Varying an antibody against an immunity protein 35 domain

The starting design is an antibody Fv that sits on an immunity protein 35 domain-containing protein, gripping it with loops from both chains.

Target sequence: MLFQDAYEAAQRYLDEHMRSTHKMEIVVASCAEYPGAWVFGYNTRRFLADGDLMATLVGNGPVVVPKDGGAIYLGSSASPIADQLA

Starting design: VH: QVQLQQSGPRLVRPSQTLSLTCAISGDSVSSTNSAWSWIRQSPSRGLEWLGRTLYRSRWNDDYAVSVKSRITVNPDTSRNQFTLQLNSVTPEDTALYYCARMNLDYINGMLAFDYWGQGTLVTVSS VL: QSALTQPASVSGSPGQSITISCTGTSSDIGRFDLVSWYQQHPDKAPKVLLYEVSNRASGVSSRFSGSKSGNTASLTISGLQAEDQADYHCSSASPSDWKVFGGGTKLTVL

Predicted structure:
């Protein structure tokens, strides 16, 4: 799975699960590649661009895109994602 | 791995400007995963957040209401450091000053001050 | 004074559990789960223990736990040890300042 394919899948996941119910603009903030998955962090543009702490999403685990074509899911925000994927 | 090393004067006269420097190793002052703050501590007020800077497309600054008319926090990417400038100081600005990083990494991040400088006790006196 | 209210001191004996409270308002602690806790030994910088109410920072013992109910956050230390004797500070976001702190709590281990 190429990065571009994973990125587009993550964006569709955000459209379907986060942006449809949230008033502030949500953007991808980071990406990490793991042996079995691509992992995408996200938050509001106001928090990311302006540091507006009151605009942050809280408890939003990252989008995990499995390289084997498995279902996209959210990781837990309570521990490092590397530990969850091991 | 991340270390914050403070420097600056320990004695400043009333009405002058307090300037402190925080040198960063193990991270970049322009990292989009980090915010850079100054925090002071005194017996009467405890810990008090003063201000911060962070980089997201541009430098974004925010300052505590109590000091916003007198404070500037400046990044310096060439030296990988950031500075505090507090103008028109009075004896009530006497405190132990810390620089600190807030981790903004949304994959493994925390919204808390995870690395602190060693502290600089600044006395404002004639 | 401080934006968040903590008891000035608490004490406990080795092996006991103690709880430190941090009370704010519906605009700070009550609004978001952005409470963090810091331990500070004498002559040392604060060290983060907990963030986002209950998440432990890397390397922090499971004896430290956090919770929130309404406008009050709590730090609980179980199995109290001599090394836990320190100052403890809470913090939260607020509507006027990016971060605010409690006044600090001195924990004495008897």
């Amino acid at each position: 799975m190429l990065f571009q394919d994973a990125y587009e899948a993550a964006q569709r996941y955000l459209d379907e699960h986060m942006r449809s119910t949230h008033k502030m603009e949500i953007v991808v903030a980071s990406c990490a590649e793991y042996p079995g998955a691509w992992v995408f962090g996200y938050n509001t543009r106001r928090f990311l661009a302006d540091g507006d702490l009151m605009a942050t999403l809280v408890g939003n685990g990252p989008v995990v895109v499995p390289k084997d074509g498995g279902a996209i899911y959210l990781g837990s925000s309570a521990s490092p994602i590397a530990d969850q994927l091991a | 791995q991340v270390q914050l090393q403070q420097s600056g004067p320990r004695l400043v006269r009333p009405s002058q400007t307090l300037s402190l420097t925080c040198a960063i190793s193990g991270d970049s002052v322009s990292s989009t995963n980090s915010a850079w703050s100054w925090i002071r501590q005194s017996p009467s007020r405890g810990l008090e957040w003063l201000g911060r800077t962070l980089y997201r497309s541009r430098w974004n600054d925010d300052y505590a209401v109590s000091v916003k008319s007198r404070i500037t926090v400046n990044p310096d990417t060439s030296r990988n450091q950031f500075t505090l400038q507090l103008n028109s100081v009075t004896p009530e600005d006497t405190a132990l000053y810390y620089c600190a990083r807030m981790n903004l990494d949304y994959i493994n991040g925390m919204l808390a001050f995870d690395y602190w400088g060693q502290g600089t006790l600044v006395t404002v006196s004639s | 004074q401080s934006a968040l209210t903590q008891p000035a001191s608490v004490s406990g004996s080795p092996g006991q559990s103690i709880t430190i409270s941090c009370t704010g308002t519906s605009s700070d602690i009550g609004r978001f789960d952005l409470v963090s806790w810091y331990q500070q030994h004498p002559d040392k910088a604060p060290k983060v223990l907990l963030y986002e109410v209950s998440n432990r920072a890397s390397g922090v013992s499971s004896r430290f736990s956090g919770s929130k109910s309404g406008n009050t956050a709590s730090l609980t230390i179980s199995g109290l040890q001599a090394e836990d004797q320190a100052d403890y500070h809470c913090s939260s976001a607020s509507p006027s300042d990016w971060k605010v702190f409690g006044g600090g709590t001195k924990l004495t281990v008897l």

With each chain numbered sequentially, heavy-chain CDR-H2 hydrogen-bonds to the backbone of the target's L48–D50 helix. CDR-H3 sets Y106 and I107 against the strand carrying target A29–C31, while the light chain covers target L53, M54, V58 and A78. All structures and binding effects here are computed, with nothing measured. Each step modifies the best design so far, the incumbent.

1. What happens with heavy-chain Y106->T and G109->P plus light-chain P95->Y? Predicted affinity rises sharply, and this becomes the incumbent. Y106 lay against target A29, F47 and L48; the smaller threonine fits against A29 and G41 and hydrogen-bonds to S30. The new proline and tyrosine only graze the target, so threonine is the likeliest contributor, though it is not tested alone.

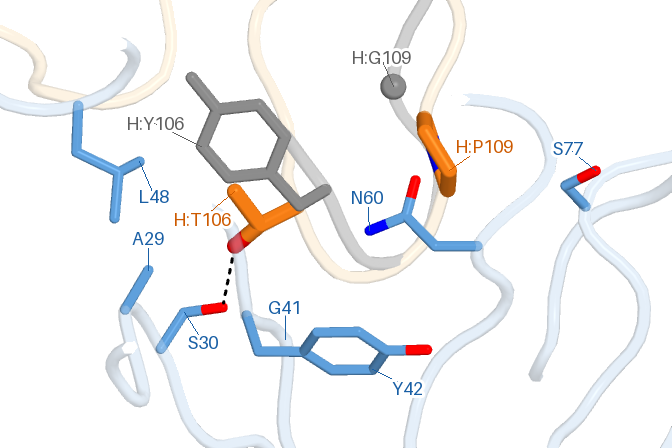
Heavy-chain Y106->T and G109->P near target A29, S30, G41 and S77, with old side chains gray, new ones orange and target residues blue. Here and below, any dashes link polar atoms that lie close in one sampled model; the description keeps to bonds found in a majority of the models.

2. How do heavy-chain N108->V and light-chain W98->L fare? Predicted binding is greatly reduced. N108 hydrogen-bonded to the backbone of target I81, and W98 to that of G51. Neither new side chain can do so, and the pose shifts, although leucine still rests on target L53.

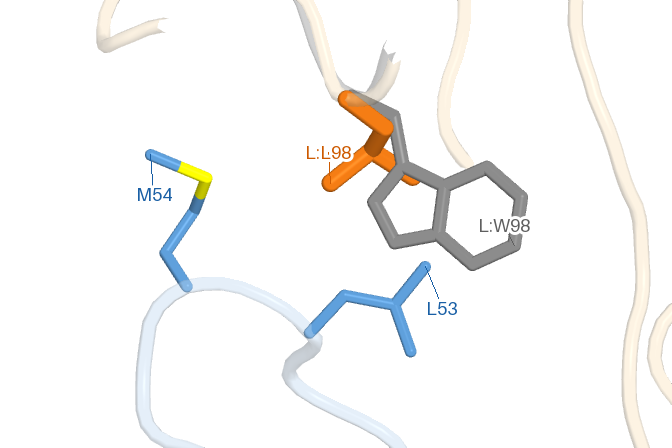
Light-chain W98->L near target L53 and M54, with the old binder overlaid on the new pose.

3. What about light-chain Y51->M and E52->I? Predicted affinity falls. Isoleucine trades faint contact with target G59 and S77 for packing against V58, while methionine loses the tyrosine's light touch on S77–S79. The pose shifts; these target loops may prefer polar partners.

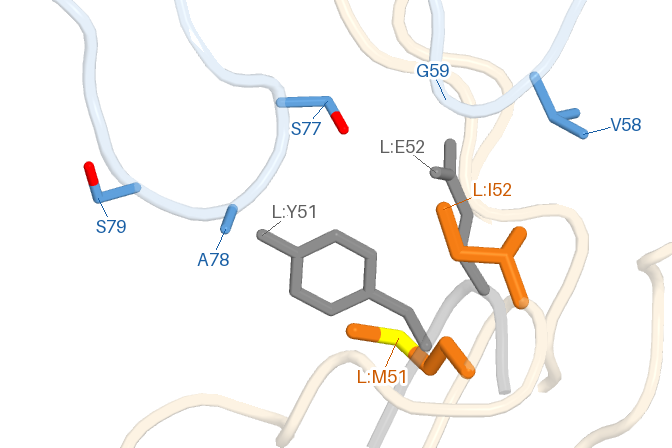
Light-chain Y51->M and E52->I near target V58, G59 and S77–S79.

4. What follows from heavy-chain R56->K and L111->I with light-chain Y51->L? The combination is predicted to be strongly deleterious. R56 hydrogen-bonded to the backbone of target L48, L111 lay against F47 and T56, and Y51 brushed S77–S79. The variant cannot be placed reliably, so its contacts offer no explanation.

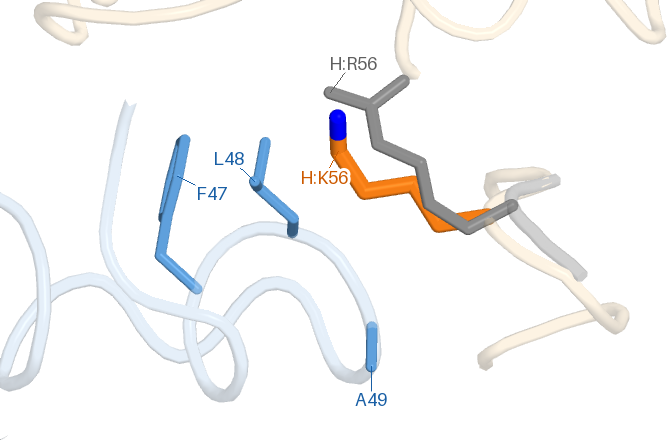
Heavy-chain R56->K near target F47–A49, with the variant overlaid on the earlier pose.

5. How does heavy-chain N108->W pair with light-chain W98->I? Predicted affinity falls steeply. The new tryptophan leans on target S77 in place of the bond to I81. Isoleucine loses the bond to target G51 and scarcely reaches L53, suggesting that it replaces neither the indole's NH nor its broad face.

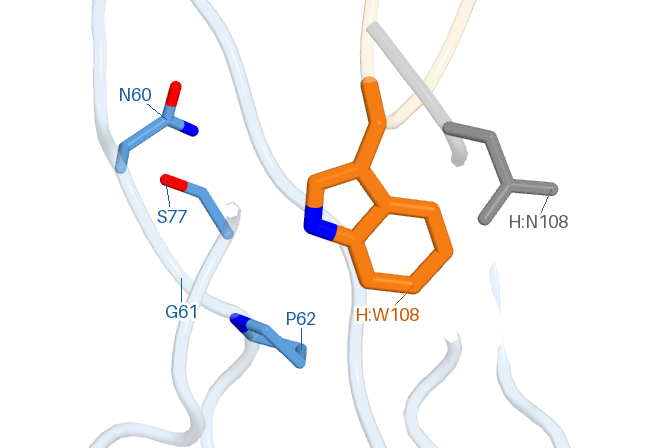
Heavy-chain N108->W near target N60–P62 and S77, with the old binder overlaid on the new pose.

6. What do heavy-chain N108->F and light-chain S27->W and S94->L do? They greatly reduce predicted binding. Phenylalanine meets target S77 but cannot hydrogen-bond to I81. Light-chain position 27 loses its faint contact with target M54, while 94 stays marginal. The pose shifts, and heavy-chain T106 loses its bond to target S30.

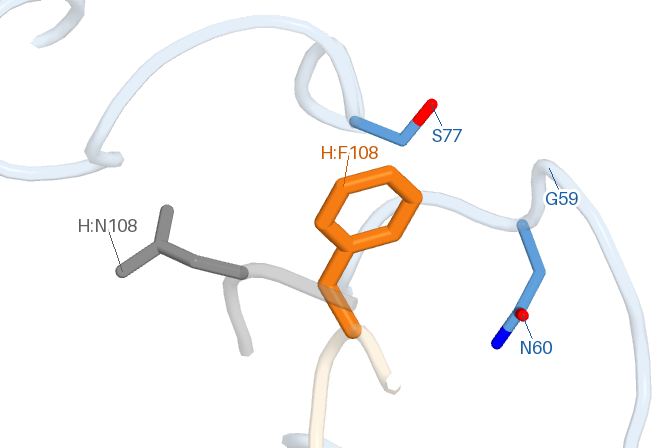
Heavy-chain N108->F near target G59, N60 and S77, with the old binder overlaid on the new pose.

7. What if heavy-chain N108->W comes with light-chain F32->M? Predicted binding is essentially unchanged, and the incumbent stays. Methionine covers target M54 as phenylalanine did. This time the tryptophan hydrogen-bonds to the backbone of target S77 and lies against S79 and P80, which may compensate for losing I81.

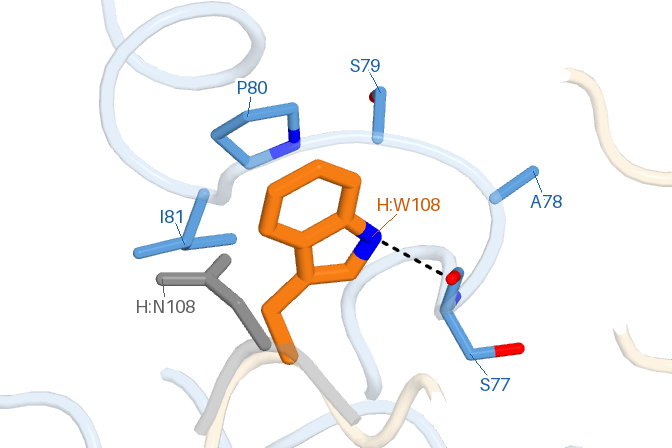
Heavy-chain N108->W beside target S77–I81.

8. How do light-chain N55->I and Y95->L compare? Predicted affinity falls a long way. N55 rested on target A78 and Y95 grazed M54, whereas neither replacement holds a contact. Heavy-chain T106 also loses its bond to target S30, so part of the cost may be indirect.

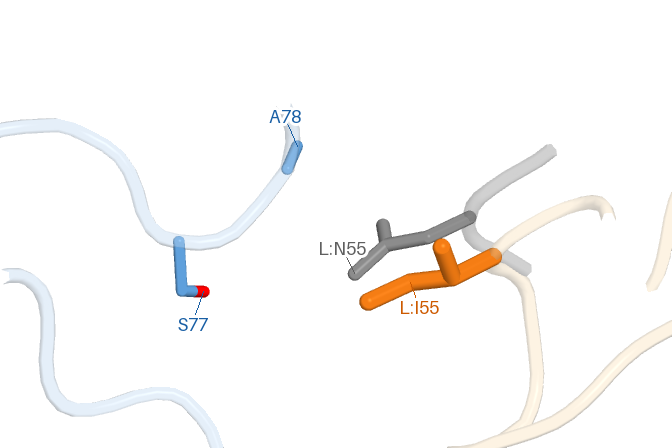
Light-chain N55->I near target S77 and A78.

9. What comes of heavy-chain N60->L and T106->V? Predicted binding is reduced. Leucine stays against target D50 but gives up the hydrogen bond to it. Valine, shaped like threonine, keeps target A29 and G41 and adds Y42, yet has no hydroxyl for S30. Either lost bond could matter.

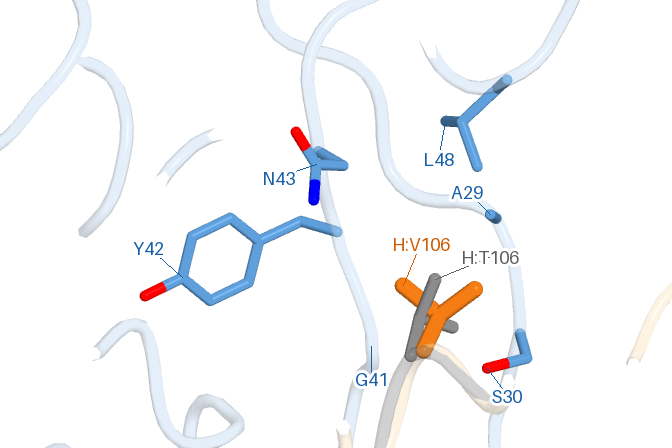
Heavy-chain T106->V near target A29, S30, G41 and Y42.

10. What if heavy-chain N60->L comes with N108->D? Predicted affinity rises, making this the incumbent. Leucine again rests on target D50. Aspartate keeps the bond to target I81 and adds packing against P80. A carboxylate is a good acceptor for a backbone NH, which may explain the gain, though the substitutions are not separated.

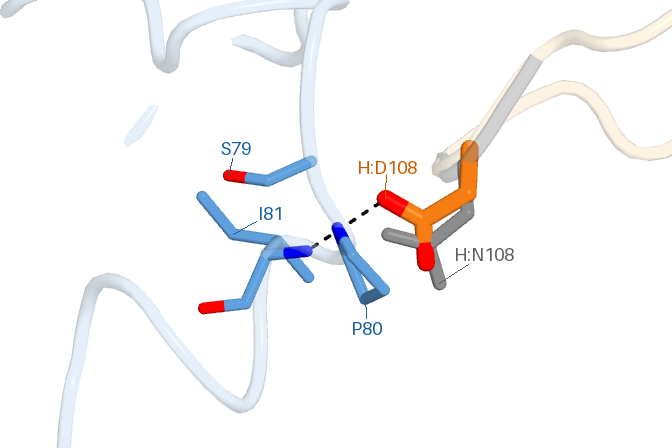
Heavy-chain N108->D beside target S79–I81.

11. What about heavy-chain P109->S and light-chain Y95->P? Predicted binding is improved, and both join the incumbent. Serine drops a glancing contact with target N60, and proline skims target M54 as tyrosine did. Light-chain N55 gains packing against target A78, but the substituted residues' own contacts do not explain the result.

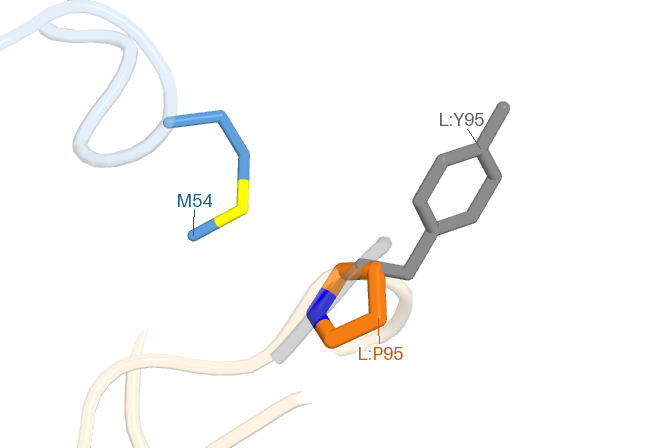
Light-chain Y95->P near target M54.

12. How do heavy-chain T106->H and L111->S fare? Predicted affinity falls sharply. Histidine touches target A29 and S30 without threonine's hydrogen bond or its contact with G41. Serine gives up leucine's packing against target T56 and only brushes L53. Both losses plausibly contribute.

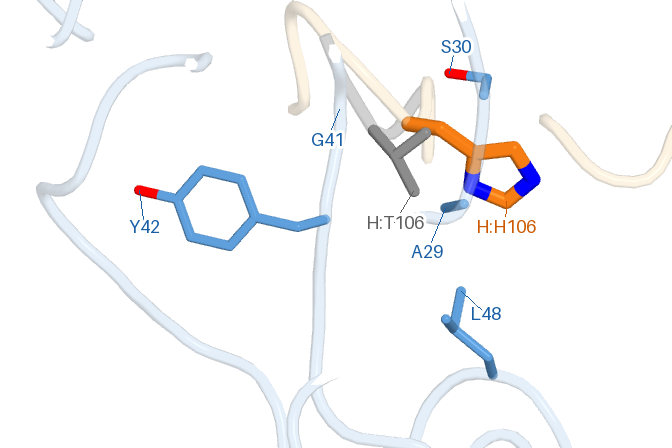
Heavy-chain T106->H near target A29, S30 and G41.

13. What is the effect of light-chain E52->N and S94->L? The pair is predicted to be deleterious. E52 lay against target V58 and hydrogen-bonded to the backbone of G59. Asparagine keeps only the packing, perhaps because it is shorter. Position 94 remains at the fringe of target M54.

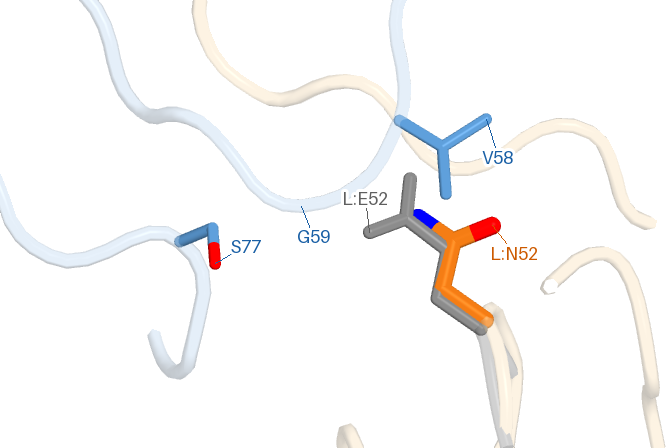
Light-chain E52->N near target V58, G59 and S77.

14. What happens with heavy-chain D108->N plus light-chain D33->P and K99->P? The set is predicted to be neutral and is not carried forward. Asparagine preserves aspartate's contacts with target P80 and I81. P33 sits more closely on target V58 while P99 loses lysine's contact with L53, changes that may offset each other.

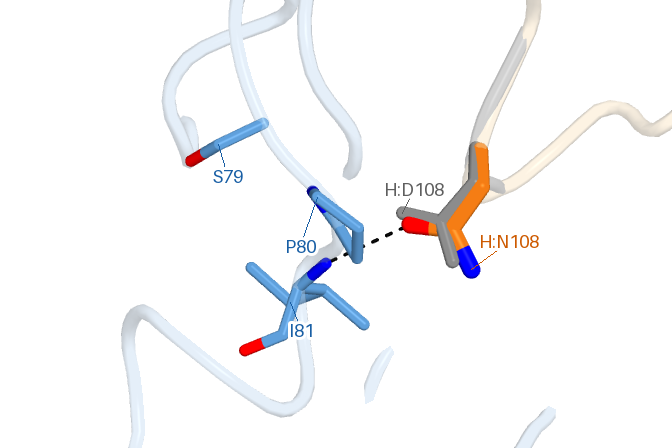
Heavy-chain D108->N beside target S79–I81.

15. Where do light-chain L34->M and P95->I lead? Predicted affinity falls. Methionine extends from target V58 to L53 and T56, while position 95 still only grazes M54. Meanwhile heavy-chain L111 loses target T56, and light-chain K99 and W98 lose L53 and the G51 bond, respectively. The longer side chain may displace its neighbours.

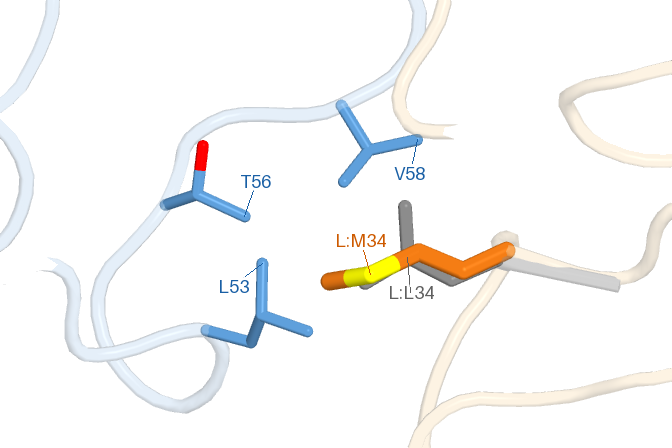
Light-chain L34->M near target L53, T56 and V58.

16. How does heavy-chain T106->V combine with D108->N? Predicted binding is greatly reduced. Asparagine retains target P80 and I81, while valine again gains Y42 and loses the bond to S30. Since D108->N was part of a neutral set in step 14, the missing hydroxyl is the likelier cause.

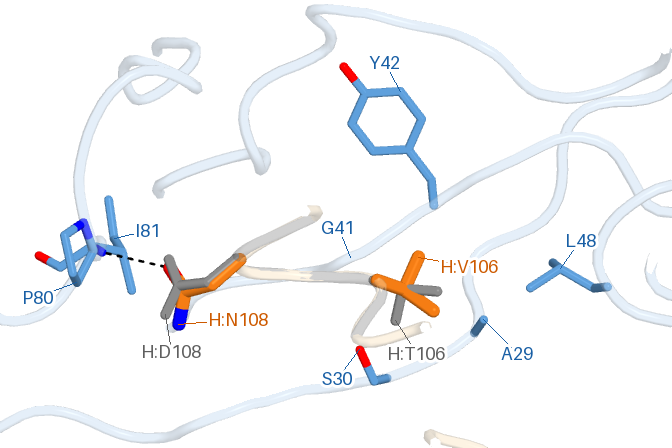
Heavy-chain T106->V and D108->N near target S30, Y42, P80 and I81.

17. What do heavy-chain L60->Y and D108->W bring? A large fall in predicted affinity follows. Tyrosine rests on target D50 as leucine did. Tryptophan exchanges the bond to target I81 for the S77, S79 and P80 contacts seen in neutral step 7. The cost may lie in removing aspartate or adding tyrosine; the contacts do not settle which.

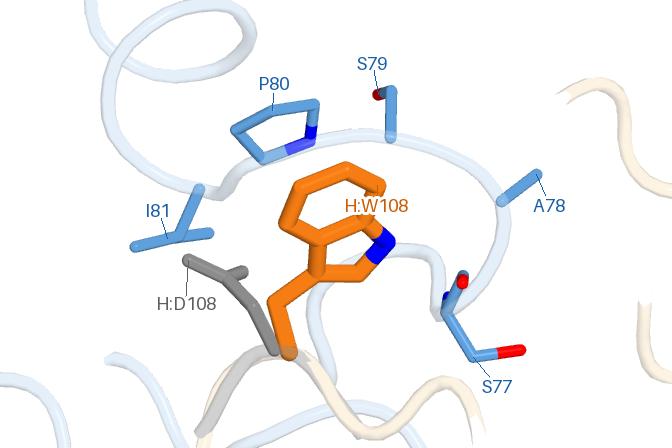
Heavy-chain D108->W beside target S77–I81.

18. What about light-chain S94->A and S96->K? Predicted binding is about the same, so the incumbent stays. Before and after, position 94 only skims target M54 and position 96 holds no lasting contact, which fits the lack of effect.

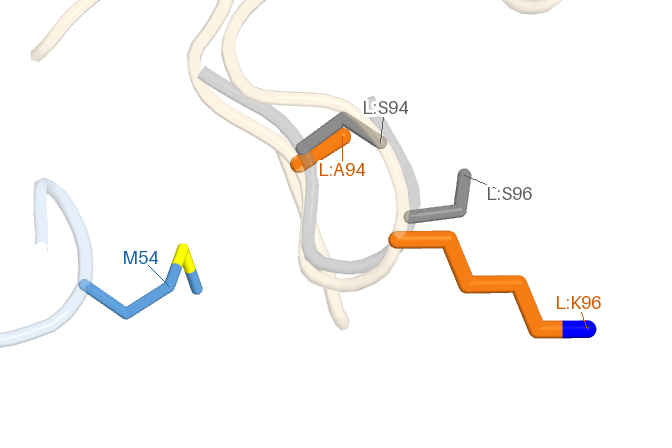
Light-chain S94->A and S96->K near target M54.

The best design is that of step 11, with predicted binding greatly improved over the start. It carries heavy-chain N60->L, Y106->T, N108->D and G109->S, and its light chain is back to the starting sequence.

Final design: VH: QVQLQQSGPRLVRPSQTLSLTCAISGDSVSSTNSAWSWIRQSPSRGLEWLGRTLYRSRWLDDYAVSVKSRITVNPDTSRNQFTLQLNSVTPEDTALYYCARMNLDTIDSMLAFDYWGQGTLVTVSS VL: QSALTQPASVSGSPGQSITISCTGTSSDIGRFDLVSWYQQHPDKAPKVLLYEVSNRASGVSSRFSGSKSGNTASLTISGLQAEDQADYHCSSASPSDWKVFGGGTKLTVL

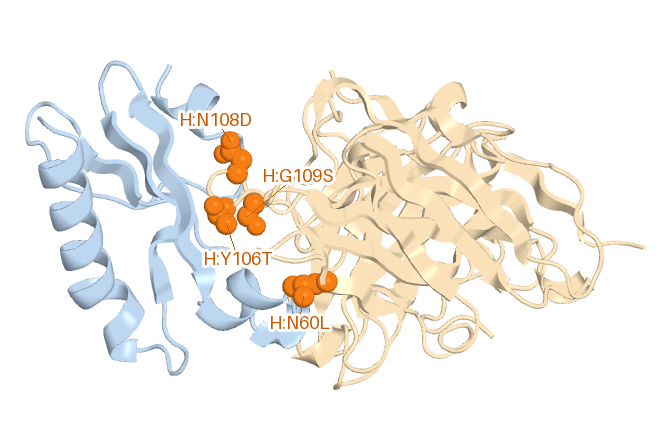
The final complex, with the target pale blue, the binder pale orange and side chains that differ from the start as orange spheres.

Because substitutions came in groups, preferences at single positions are inferences. In heavy-chain CDR-H3, the predictions favor a small hydroxyl-bearing residue at 106 for target S30 and a compact hydrogen-bond acceptor at 108 for the backbone of I81. Beside them, hydrophobic I107 sits among target C31, A32, V39, P62 and I81, and L111 covers T56. Heavy-chain R56 and L60 hold the target helix at L48 and D50.

On the light chain, the predictions favor W98, which both covers target L53 and bonds to G51, and hydrophobic residues at 32 and 34 for M54 and V58. They also favor polar Y51, E52 and N55 facing the target backbone at G59 and S77. They argue against swapping these backbone-bonding side chains for aliphatic ones, removing the hydroxyl at heavy-chain 106, or adding bulk that costs neighbouring residues their contacts.